Mutating an antibody Fv against a HicB family antitoxin

Target, a bacterial type II antitoxin of the HicB family: MSEYPFELHSLSEEDGGGYLITFPDFSECISDGETPEEAIRNGMDALRETIAALESTGFSVPKPGIA

Starting Fv, heavy chain (HC) and light chain (LC): VH: QVQLPESGPRLVKPSETLSLTCSVSGESISNSYYYWTWIRQHPGKGLEWIGNIHYSGSTNYSPSLKTRLTISIDTSKNQFYLRLNSATAADTAVYYCARGPAEETEVFTYSEGMVVWGQGTTVTVSS VL: DIVMTQSPLSLPVTPGEPASISCRSSQSVLNDFGVNLLDWYLQKPGQSPQLLIYLNFLQASGVPDRFSGSGSGTYFTLKISRVEAEDVGVYYCMQDLNDTSTFGQGTKVEIK

The two are predicted to dock like this:
């Protein structure tokens, strides 16, 4: 579940502040938070849900570490 | 599935070079998100980080070993290497290779820590 | 160079009871994003080390919920809410902040 690399970006004050988290191996797995830890926790939840959705529909799950 | 077997001579004479190979299988060593890492453990002691290498060739070395230490990589063979010059009995240890996360400076990139380890190889330095 | 100091170095435990291991760093391990680059490993007898906790607060894949990390900056704690017999081994903290990493000395956990 958590072997997938993430990328954490700080958001400018103009964009409302906080942090954005993305997962390079997944095109639509994204989340955010007000603190770095919150964003990372929300990201891990989104990753888990994304993987579960792929598995439940019979699609392959990307391998960790960049396609 | 991903495996990191260590290989090399198990006995090294003092003053000679300790040389080990880590063979990466199940994934490509050419990955910007990882550092390829050497760790050792002296008999009855704890873990000691030695150094790592990125597939680009960039290295980081433990300050206590860096004057004798070379870590190199061959992406065509999917392997990385440890060379420790001027071996002494104090270099007797179990040597592990491991895959660790690489951190980027502009965007914080990380993954699980060292979740993939080799099984370890014992190297003895004695006459 | 960041020195990691663990306490205690030996920890006898009774199954079913909680256990706690501390780790202190000579410098802050917070990165520029406010994340503690502090991992915990367990080496069971005769095995390679295995990752338990990374970034201080995240459980590695397959690690039971009874393991948790807390702390910030220079002082960290690994907690086991209910020790099991399979939890014996040597626990290490490791900082990963700078270009170089360092392990603590290890804490040996054994059943008393």
């Amino acid at each position: 579940m958590s072997e997938y690399p993430f990328e954490l970006h700080s958001l400018s004050e103009e964009d409302g502040g906080g942090y954005l988290i993305t997962f390079p191996d997944f095109s639509e797995c994204i989340s955010d938070g007000e603190t770095p830890e919150e964003a990372i926790r929300n990201g891990m939840d989104a990753l888990r849900e994304t993987i579960a959705a792929l598995e439940s529909t019979g699609f392959s799950v990307p391998k960790p570490g960049i396609a | 599935q991903v495996q990191l077997p260590e290989s090399g001579p198990r006995l090294v004479k003092p003053s000679e070079t300790l040389s080990l190979t880590c063979s990466v299988s199940g994934e490509s060593i050419s990955n910007s998100y990882y550092y390829w890492t050497w760790i050792r453990q002296h008999p009855g002691k704890g873990l000691e980080w030695i150094g790592n290498i990125h597939y680009s060739g960039s290295t980081n070395y433990s300050p206590s070993l860096k004057t004798r230490l070379t870590i190199s990589i061959d992406t065509s063979k999917n392997q990385f290497y440890l060379r420790l010059n001027s071996a002494t009995a104090a270099d007797t240890a179990v040597y592990y290779c491991a895959r660790g996360p690489a951190e980027e400076t502009e965007v914080f990139t990380y993954s699980e820590g060292m979740v993939v380890w080799g099984q370890g190889t014992t190297v003895t330095v004695s006459s | 160079d960041i020195v990691m100091t663990q306490s205690p170095l030996s920890l006898p435990v009774t199954p079913g009871e909680p256990a706690s291991i501390s780790c202190r760093s000579s410098q802050s391990v917070l990165n520029d994003f406010g994340v503690n680059l502090l991992d915990w490993y367990l080496q069971k007898p005769g095995q390679s080390p295995q990752l338990l906790i990374y970034l201080n607060f995240l459980q590695a894949s397959g690690v039971p919920d009874r393991f948790s990390g807390s702390g910030s900056g220079t002082y960290f704690t690994l907690k086991i809410s209910r020790v099991e017999a399979e939890d014996v081994g040597v626990y290490y903290c490791m900082q990963d902040l700078n270009d170089t990493s360092t392990f603590g000395q290890g804490t040996k956990v054994e059943i008393k």

Numbering is sequential along each chain, and residues without HC or LC belong to the target. At the start, HC CDR-H3 ran along the target strand from Phe6 to His9, making backbone hydrogen bonds to Phe6 and Leu8. CDR-H1 lay against Pro5 and Pro24. LC CDR-L2 reached the N-terminus and a helix bearing Glu37, Ile40, Arg41 and Met44.

All structures and binding outcomes here were predicted, and none was measured. Each design was built on, and compared with, the best so far, called the reference.

1. HC threonine 105 to glutamate, HC glutamate 112 to alanine and LC phenylalanine 33 to leucine, versus the starting Fv: predicted advantage to the variant. In CDR-H3, HC Glu112 had hydrogen-bonded to Ser2 but sat near the like-charged Glu3. Alanine rested against Glu3 instead, plausibly easing repulsion. LC Leu33, in CDR-L1, kept the Leu8 contact, and HC 105 had no steady contact either way. No single mutation could be credited, and all three entered the reference.

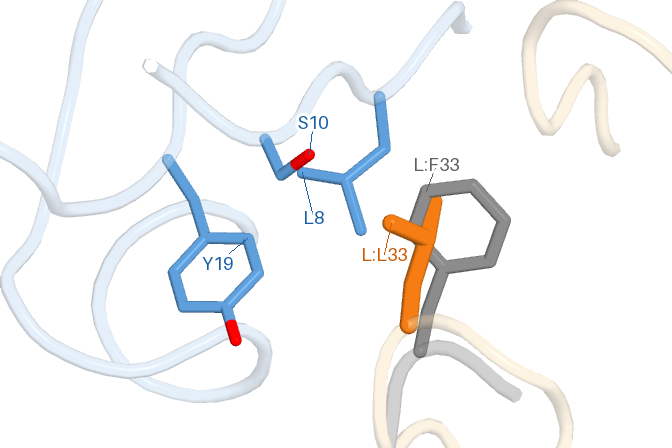
LC phenylalanine 33 to leucine, with the old side chain gray, the new one orange and target Leu8, Ser10 and Tyr19 blue. Throughout, dashed lines are the polar contacts of just the one model drawn; the discussion ignores those that don't recur across predictions.

2. HC phenylalanine 108 to methionine, LC phenylalanine 57 to tyrosine and LC serine 61 to alanine left predicted binding about the same. HC Met108 lost the ring's packing against Phe6 and Leu8 but kept the backbone bond to Leu8, which needs no particular side chain. LC Tyr57 covered the same helix residues, and LC Ala61 lost a hydrogen bond to Met1. The reference stood.

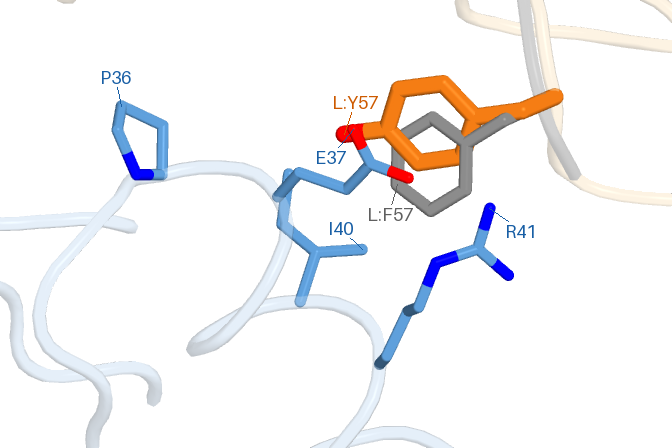
LC phenylalanine 57 to tyrosine, near Pro36, Glu37, Ile40 and Arg41.

3. Next to the reference, a design with HC valine 107 to glutamate, HC alanine 112 to glutamate and LC leucine 33 to phenylalanine was predicted to bind worse. HC Glu107 hydrogen-bonded to His9 but brought its charge close to Glu7. The other two mutations restored starting residues, and HC Glu112 bonded to Ser2 again. LC Val35 and LC Leu58 both lost Ile40, a loss that a new salt bridge from HC Arg99 to Glu3 apparently did not offset.

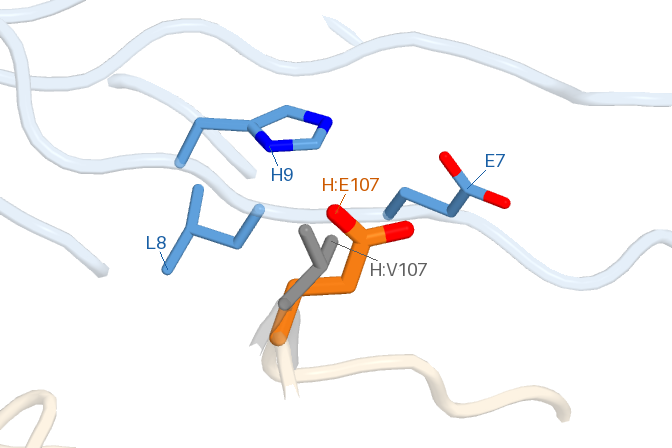
HC valine 107 to glutamate, near Glu7, Leu8 and His9.

4. HC tyrosine 33 to isoleucine, LC leucine 58 to phenylalanine and LC alanine 60 to valine, versus the reference: predicted advantage to the reference. HC Ile33, in CDR-H1, no longer reached Pro24, and LC Val60 only grazed Ser2. LC Phe58 left Met44 for Glu37 and Arg41, while LC Phe57 lost Ile40 and Arg41, suggesting that the two rings competed for one surface.

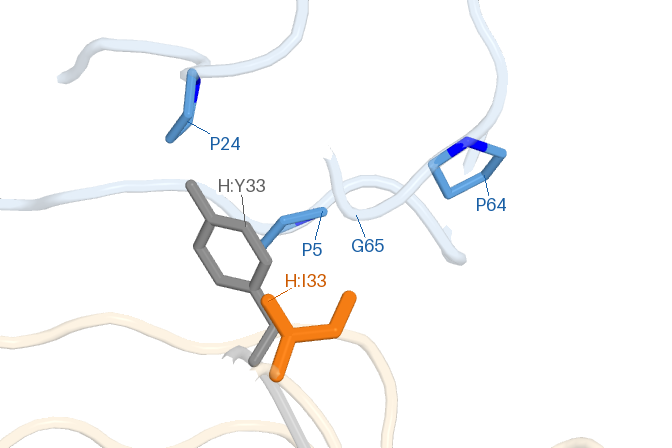
HC tyrosine 33 to isoleucine, near Pro5, Pro24, Pro64 and Gly65.

5. LC valine 35 to proline weakened the modelled interaction. Proline still met Ile40, and the only contact lost was a distant one, between HC Tyr33 and Gly65. The contacts explained little, though proline's rigid backbone may have suited CDR-L1 poorly.

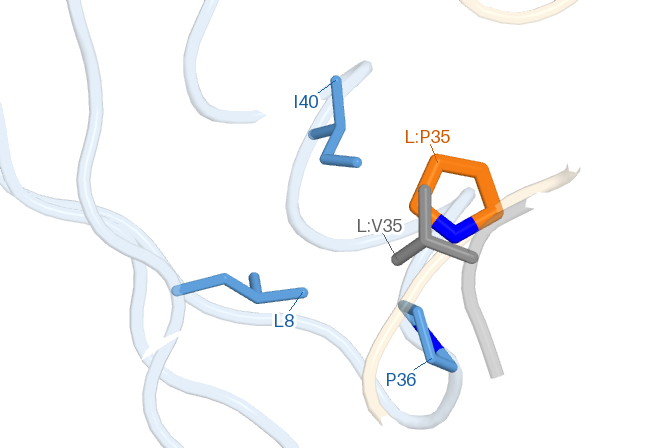
LC valine 35 to proline, near Leu8, Pro36 and Ile40.

6. With HC serine 111 to alanine, HC valine 115 to asparagine and LC serine 61 to histidine, the design was predicted to bind about as well as the reference. HC Ala111 still touched Pro5. HC Asn115 exchanged packing for a hydrogen bond to Glu3, and LC His61 made the opposite exchange at Met1. None was kept.

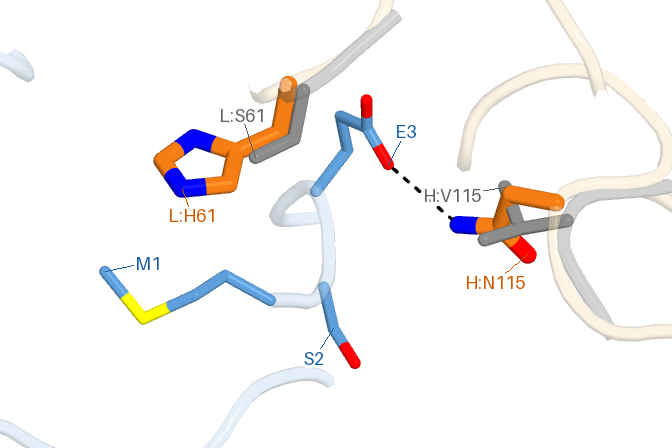
LC serine 61 to histidine and HC valine 115 to asparagine, near Met1, Ser2 and Glu3.

7. LC serine 61 to lysine, against the reference: a predicted tie. Lysine gave up the hydrogen bonds to Met1 and Glu3, only brushed Ser2, and formed no salt bridge. Those bonds to the probably flexible N-terminus seemed to be worth little.

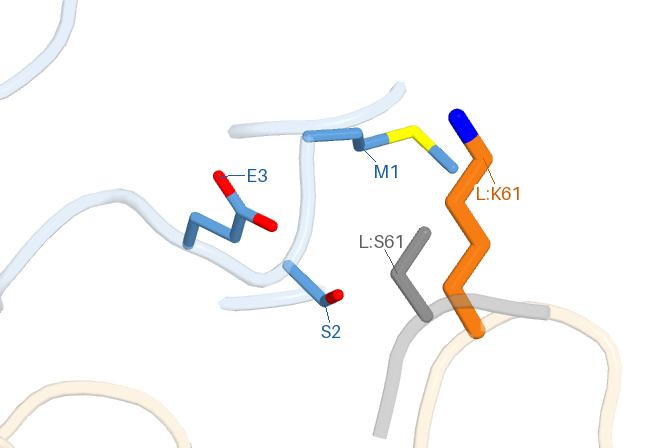
LC serine 61 to lysine, near Met1, Ser2 and Glu3.

8. HC valine 107 to glutamate, this time alone, strengthened the predicted interaction. Valine had lain against Glu7 and His9, whereas glutamate made no steady contact. HC Tyr110 gained Leu8, while HC Phe108 lost Phe6 and LC Val35 drew back from Ile40. The charged side chain may have favored solvent and let CDR-H3 resettle, though the contacts did not establish this. The loss in design 3 evidently depended on the accompanying mutations. This design became the reference.

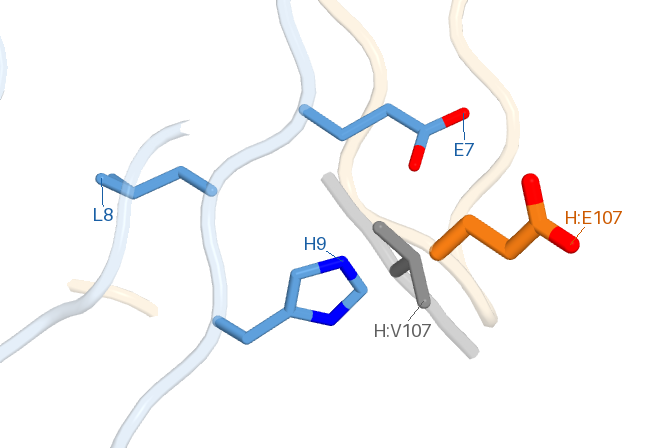
HC valine 107 to glutamate, near Glu7, Leu8 and His9.

9. The LC glycine 34 to arginine design was predicted to bind as well as the new reference. Both residues only skimmed Pro36, so the long, charged side chain apparently found neither a partner nor an obstacle. Glycine stayed.

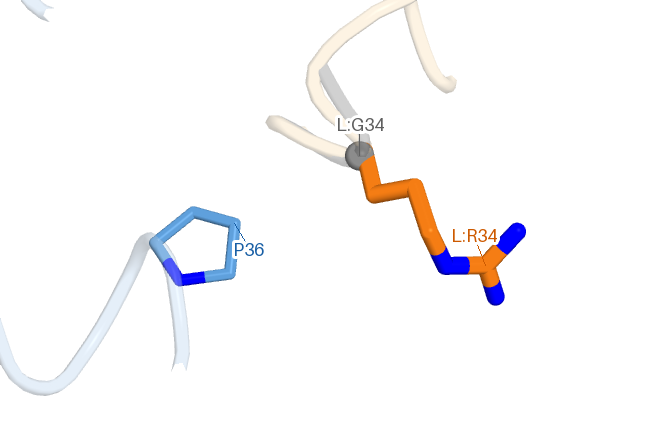
LC glycine 34 to arginine, near Pro36.

10. HC tyrosine 33 to serine, HC serine 111 to leucine and LC leucine 33 to glycine, against the reference: a predicted tie. HC Ser33 lost Pro5, Pro24 and Gly65, and LC Gly33 gave up most of leucine's contact with Leu8 and Tyr19. HC Leu111 stayed on Pro5, and LC Leu58 gained Phe6. Added nonpolar packing may have compensated, but the tie was not clearly explained. The reference was retained.

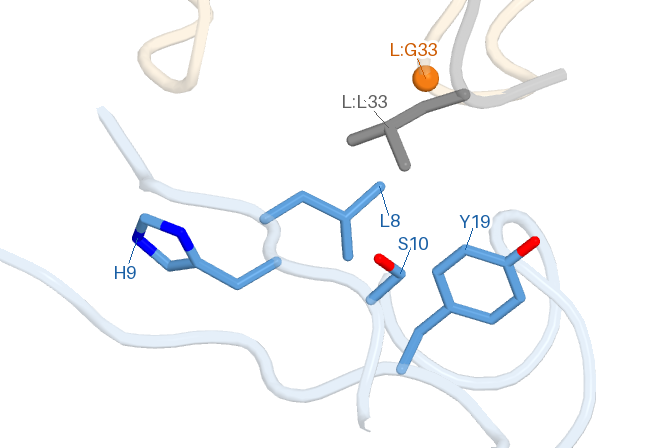
LC leucine 33 to glycine, near Leu8, His9, Ser10 and Tyr19.

11. LC leucine 33 to histidine weakened predicted binding. Histidine made only glancing contact with Leu8, Tyr19 and Pro36. HC Tyr110 lost Leu8, and HC Glu107 turned to bond with His9. Since glycine had been tolerated in design 10, albeit with other mutations, a polar ring beside this nonpolar patch may have cost more than the missing leucine did.

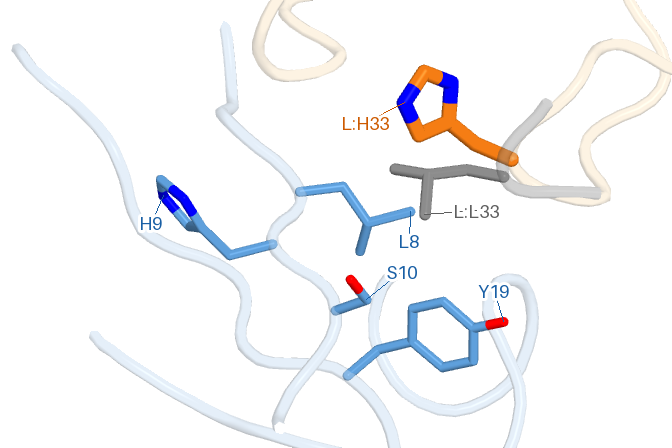
LC leucine 33 to histidine, near Leu8, His9, Ser10 and Tyr19.

12. Next to the reference, the HC tyrosine 110 to tryptophan design bound worse in the model. Tryptophan kept the backbone bond and packing at Phe6 but lost Leu8, and HC Glu107 again met His9. The larger ring probably could not sit against both nonpolar residues at once.

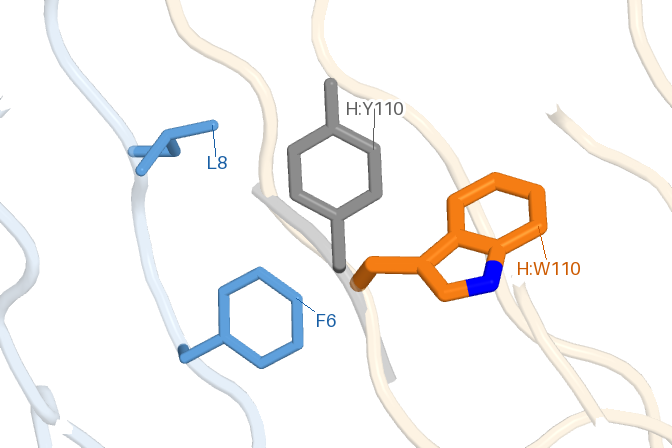
HC tyrosine 110 to tryptophan, near Phe6 and Leu8.

13. LC phenylalanine 57 to histidine, versus the reference: predicted advantage to the reference. Histidine kept Glu37 and Ile40 but lost Arg41. Tyrosine had held all three in design 2, so this helix face seemed to prefer a larger, more hydrophobic ring.

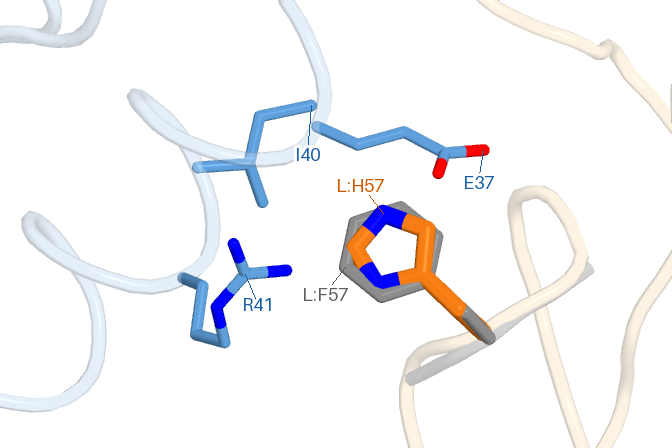
LC phenylalanine 57 to histidine, near Glu37, Ile40 and Arg41.

14. HC tyrosine 110 to phenylalanine, LC leucine 33 to tyrosine and LC leucine 55 to histidine together weakened the computed interaction. HC Phe110 preserved tyrosine's contacts. LC Tyr33 lost Tyr19 and loosened at Leu8, while LC His55, in CDR-L2, set a polar ring against Phe6 where leucine had been. Either LC mutation could have been costly, but none of the three was isolated.

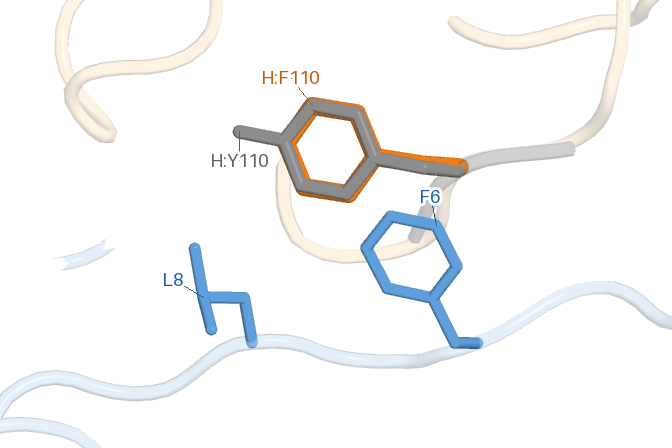
HC tyrosine 110 to phenylalanine, near Phe6 and Leu8.

15. A design with HC tyrosine 33 to phenylalanine, HC tyrosine 110 to leucine and LC leucine 58 to tryptophan was predicted to bind far worse than the reference. HC Phe33 kept its contacts and added Ala67, and HC Leu110 still met Phe6 and Leu8. LC Trp58 left Met44, and LC Phe57 lost Ile40 and Arg41. This echo of design 4 pointed to crowding at LC 58, without proving it.

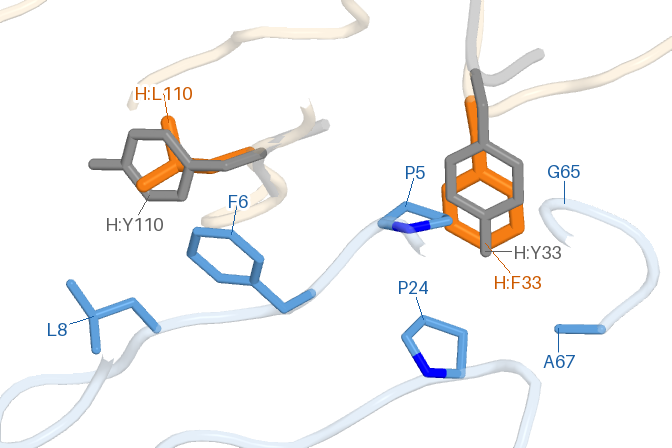
HC tyrosine 33 to phenylalanine and HC tyrosine 110 to leucine, near Pro5, Phe6, Leu8, Pro24, Gly65 and Ala67.

16. LC valine 35 to alanine, versus the reference: a large predicted advantage to the reference. Valine had only brushed Leu8, Pro36 and Ile40, alanine made no steady contact, and HC Tyr110 lost Leu8. Such small changes hardly explained the size of the loss. With proline also unfavorable, valine may have been supporting the surrounding loops.

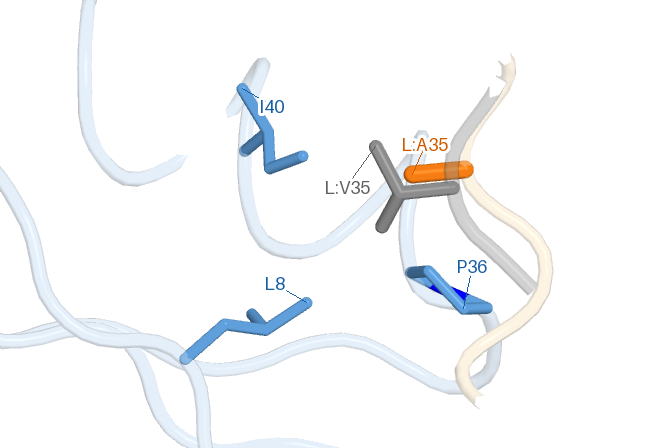
LC valine 35 to alanine, near Leu8, Pro36 and Ile40.

17. LC serine 61 to tyrosine left predicted binding essentially unchanged. Tyrosine kept the Met1 contact and the backbone bond to Glu3, in keeping with this position's apparent indifference to its side chain. The reference stood.

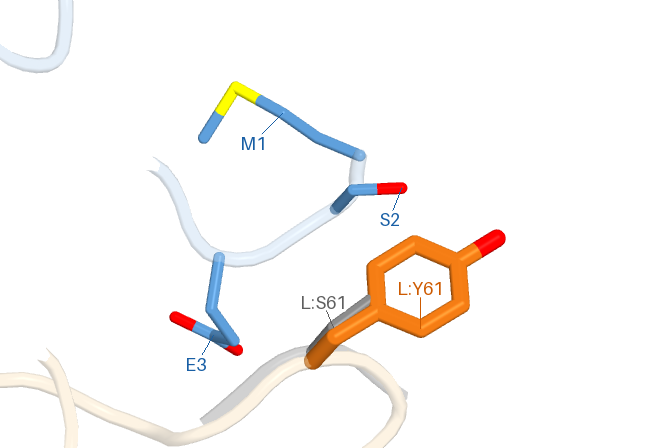
LC serine 61 to tyrosine, near Met1, Ser2 and Glu3.

Design 8 was the best overall, carrying HC Glu105, HC Glu107, HC Ala112 and LC Leu33. Its interface was modelled with confidence, and it was predicted to bind far better than the starting Fv.

Final sequences: VH: QVQLPESGPRLVKPSETLSLTCSVSGESISNSYYYWTWIRQHPGKGLEWIGNIHYSGSTNYSPSLKTRLTISIDTSKNQFYLRLNSATAADTAVYYCARGPAEEEEEFTYSAGMVVWGQGTTVTVSS VL: DIVMTQSPLSLPVTPGEPASISCRSSQSVLNDLGVNLLDWYLQKPGQSPQLLIYLNFLQASGVPDRFSGSGSGTYFTLKISRVEAEDVGVYYCMQDLNDTSTFGQGTKVEIK

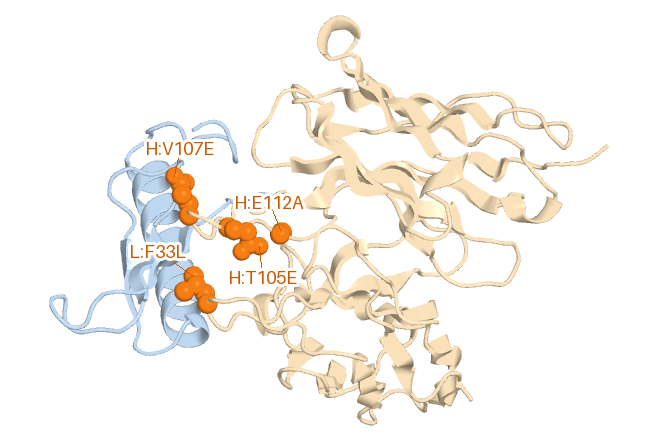
The whole final complex, with the target pale blue, the Fv pale orange and side chains that differ from the start as orange spheres.

The predictions favored a binder that pairs with the backbone of Phe6 and Leu8 through HC 110 and HC 108, then covers those residues and the nearby helix with moderately sized, mostly nonpolar side chains. That meant tyrosine at HC 110, phenylalanine or perhaps tyrosine at LC 57, valine at LC 35, and leucine at LC 33, 55 and 58. Glutamate was favored over valine at HC 107. Alanine at HC 112 appeared to suit the acidic Glu3, though it was never tested alone. LC 34 and LC 61 tolerated change without predicted gain.

The predictions argued against histidine at LC 33 or 57, tryptophan at HC 110, alanine or proline at LC 35 and, on evidence from combined mutations only, an aromatic ring at LC 58.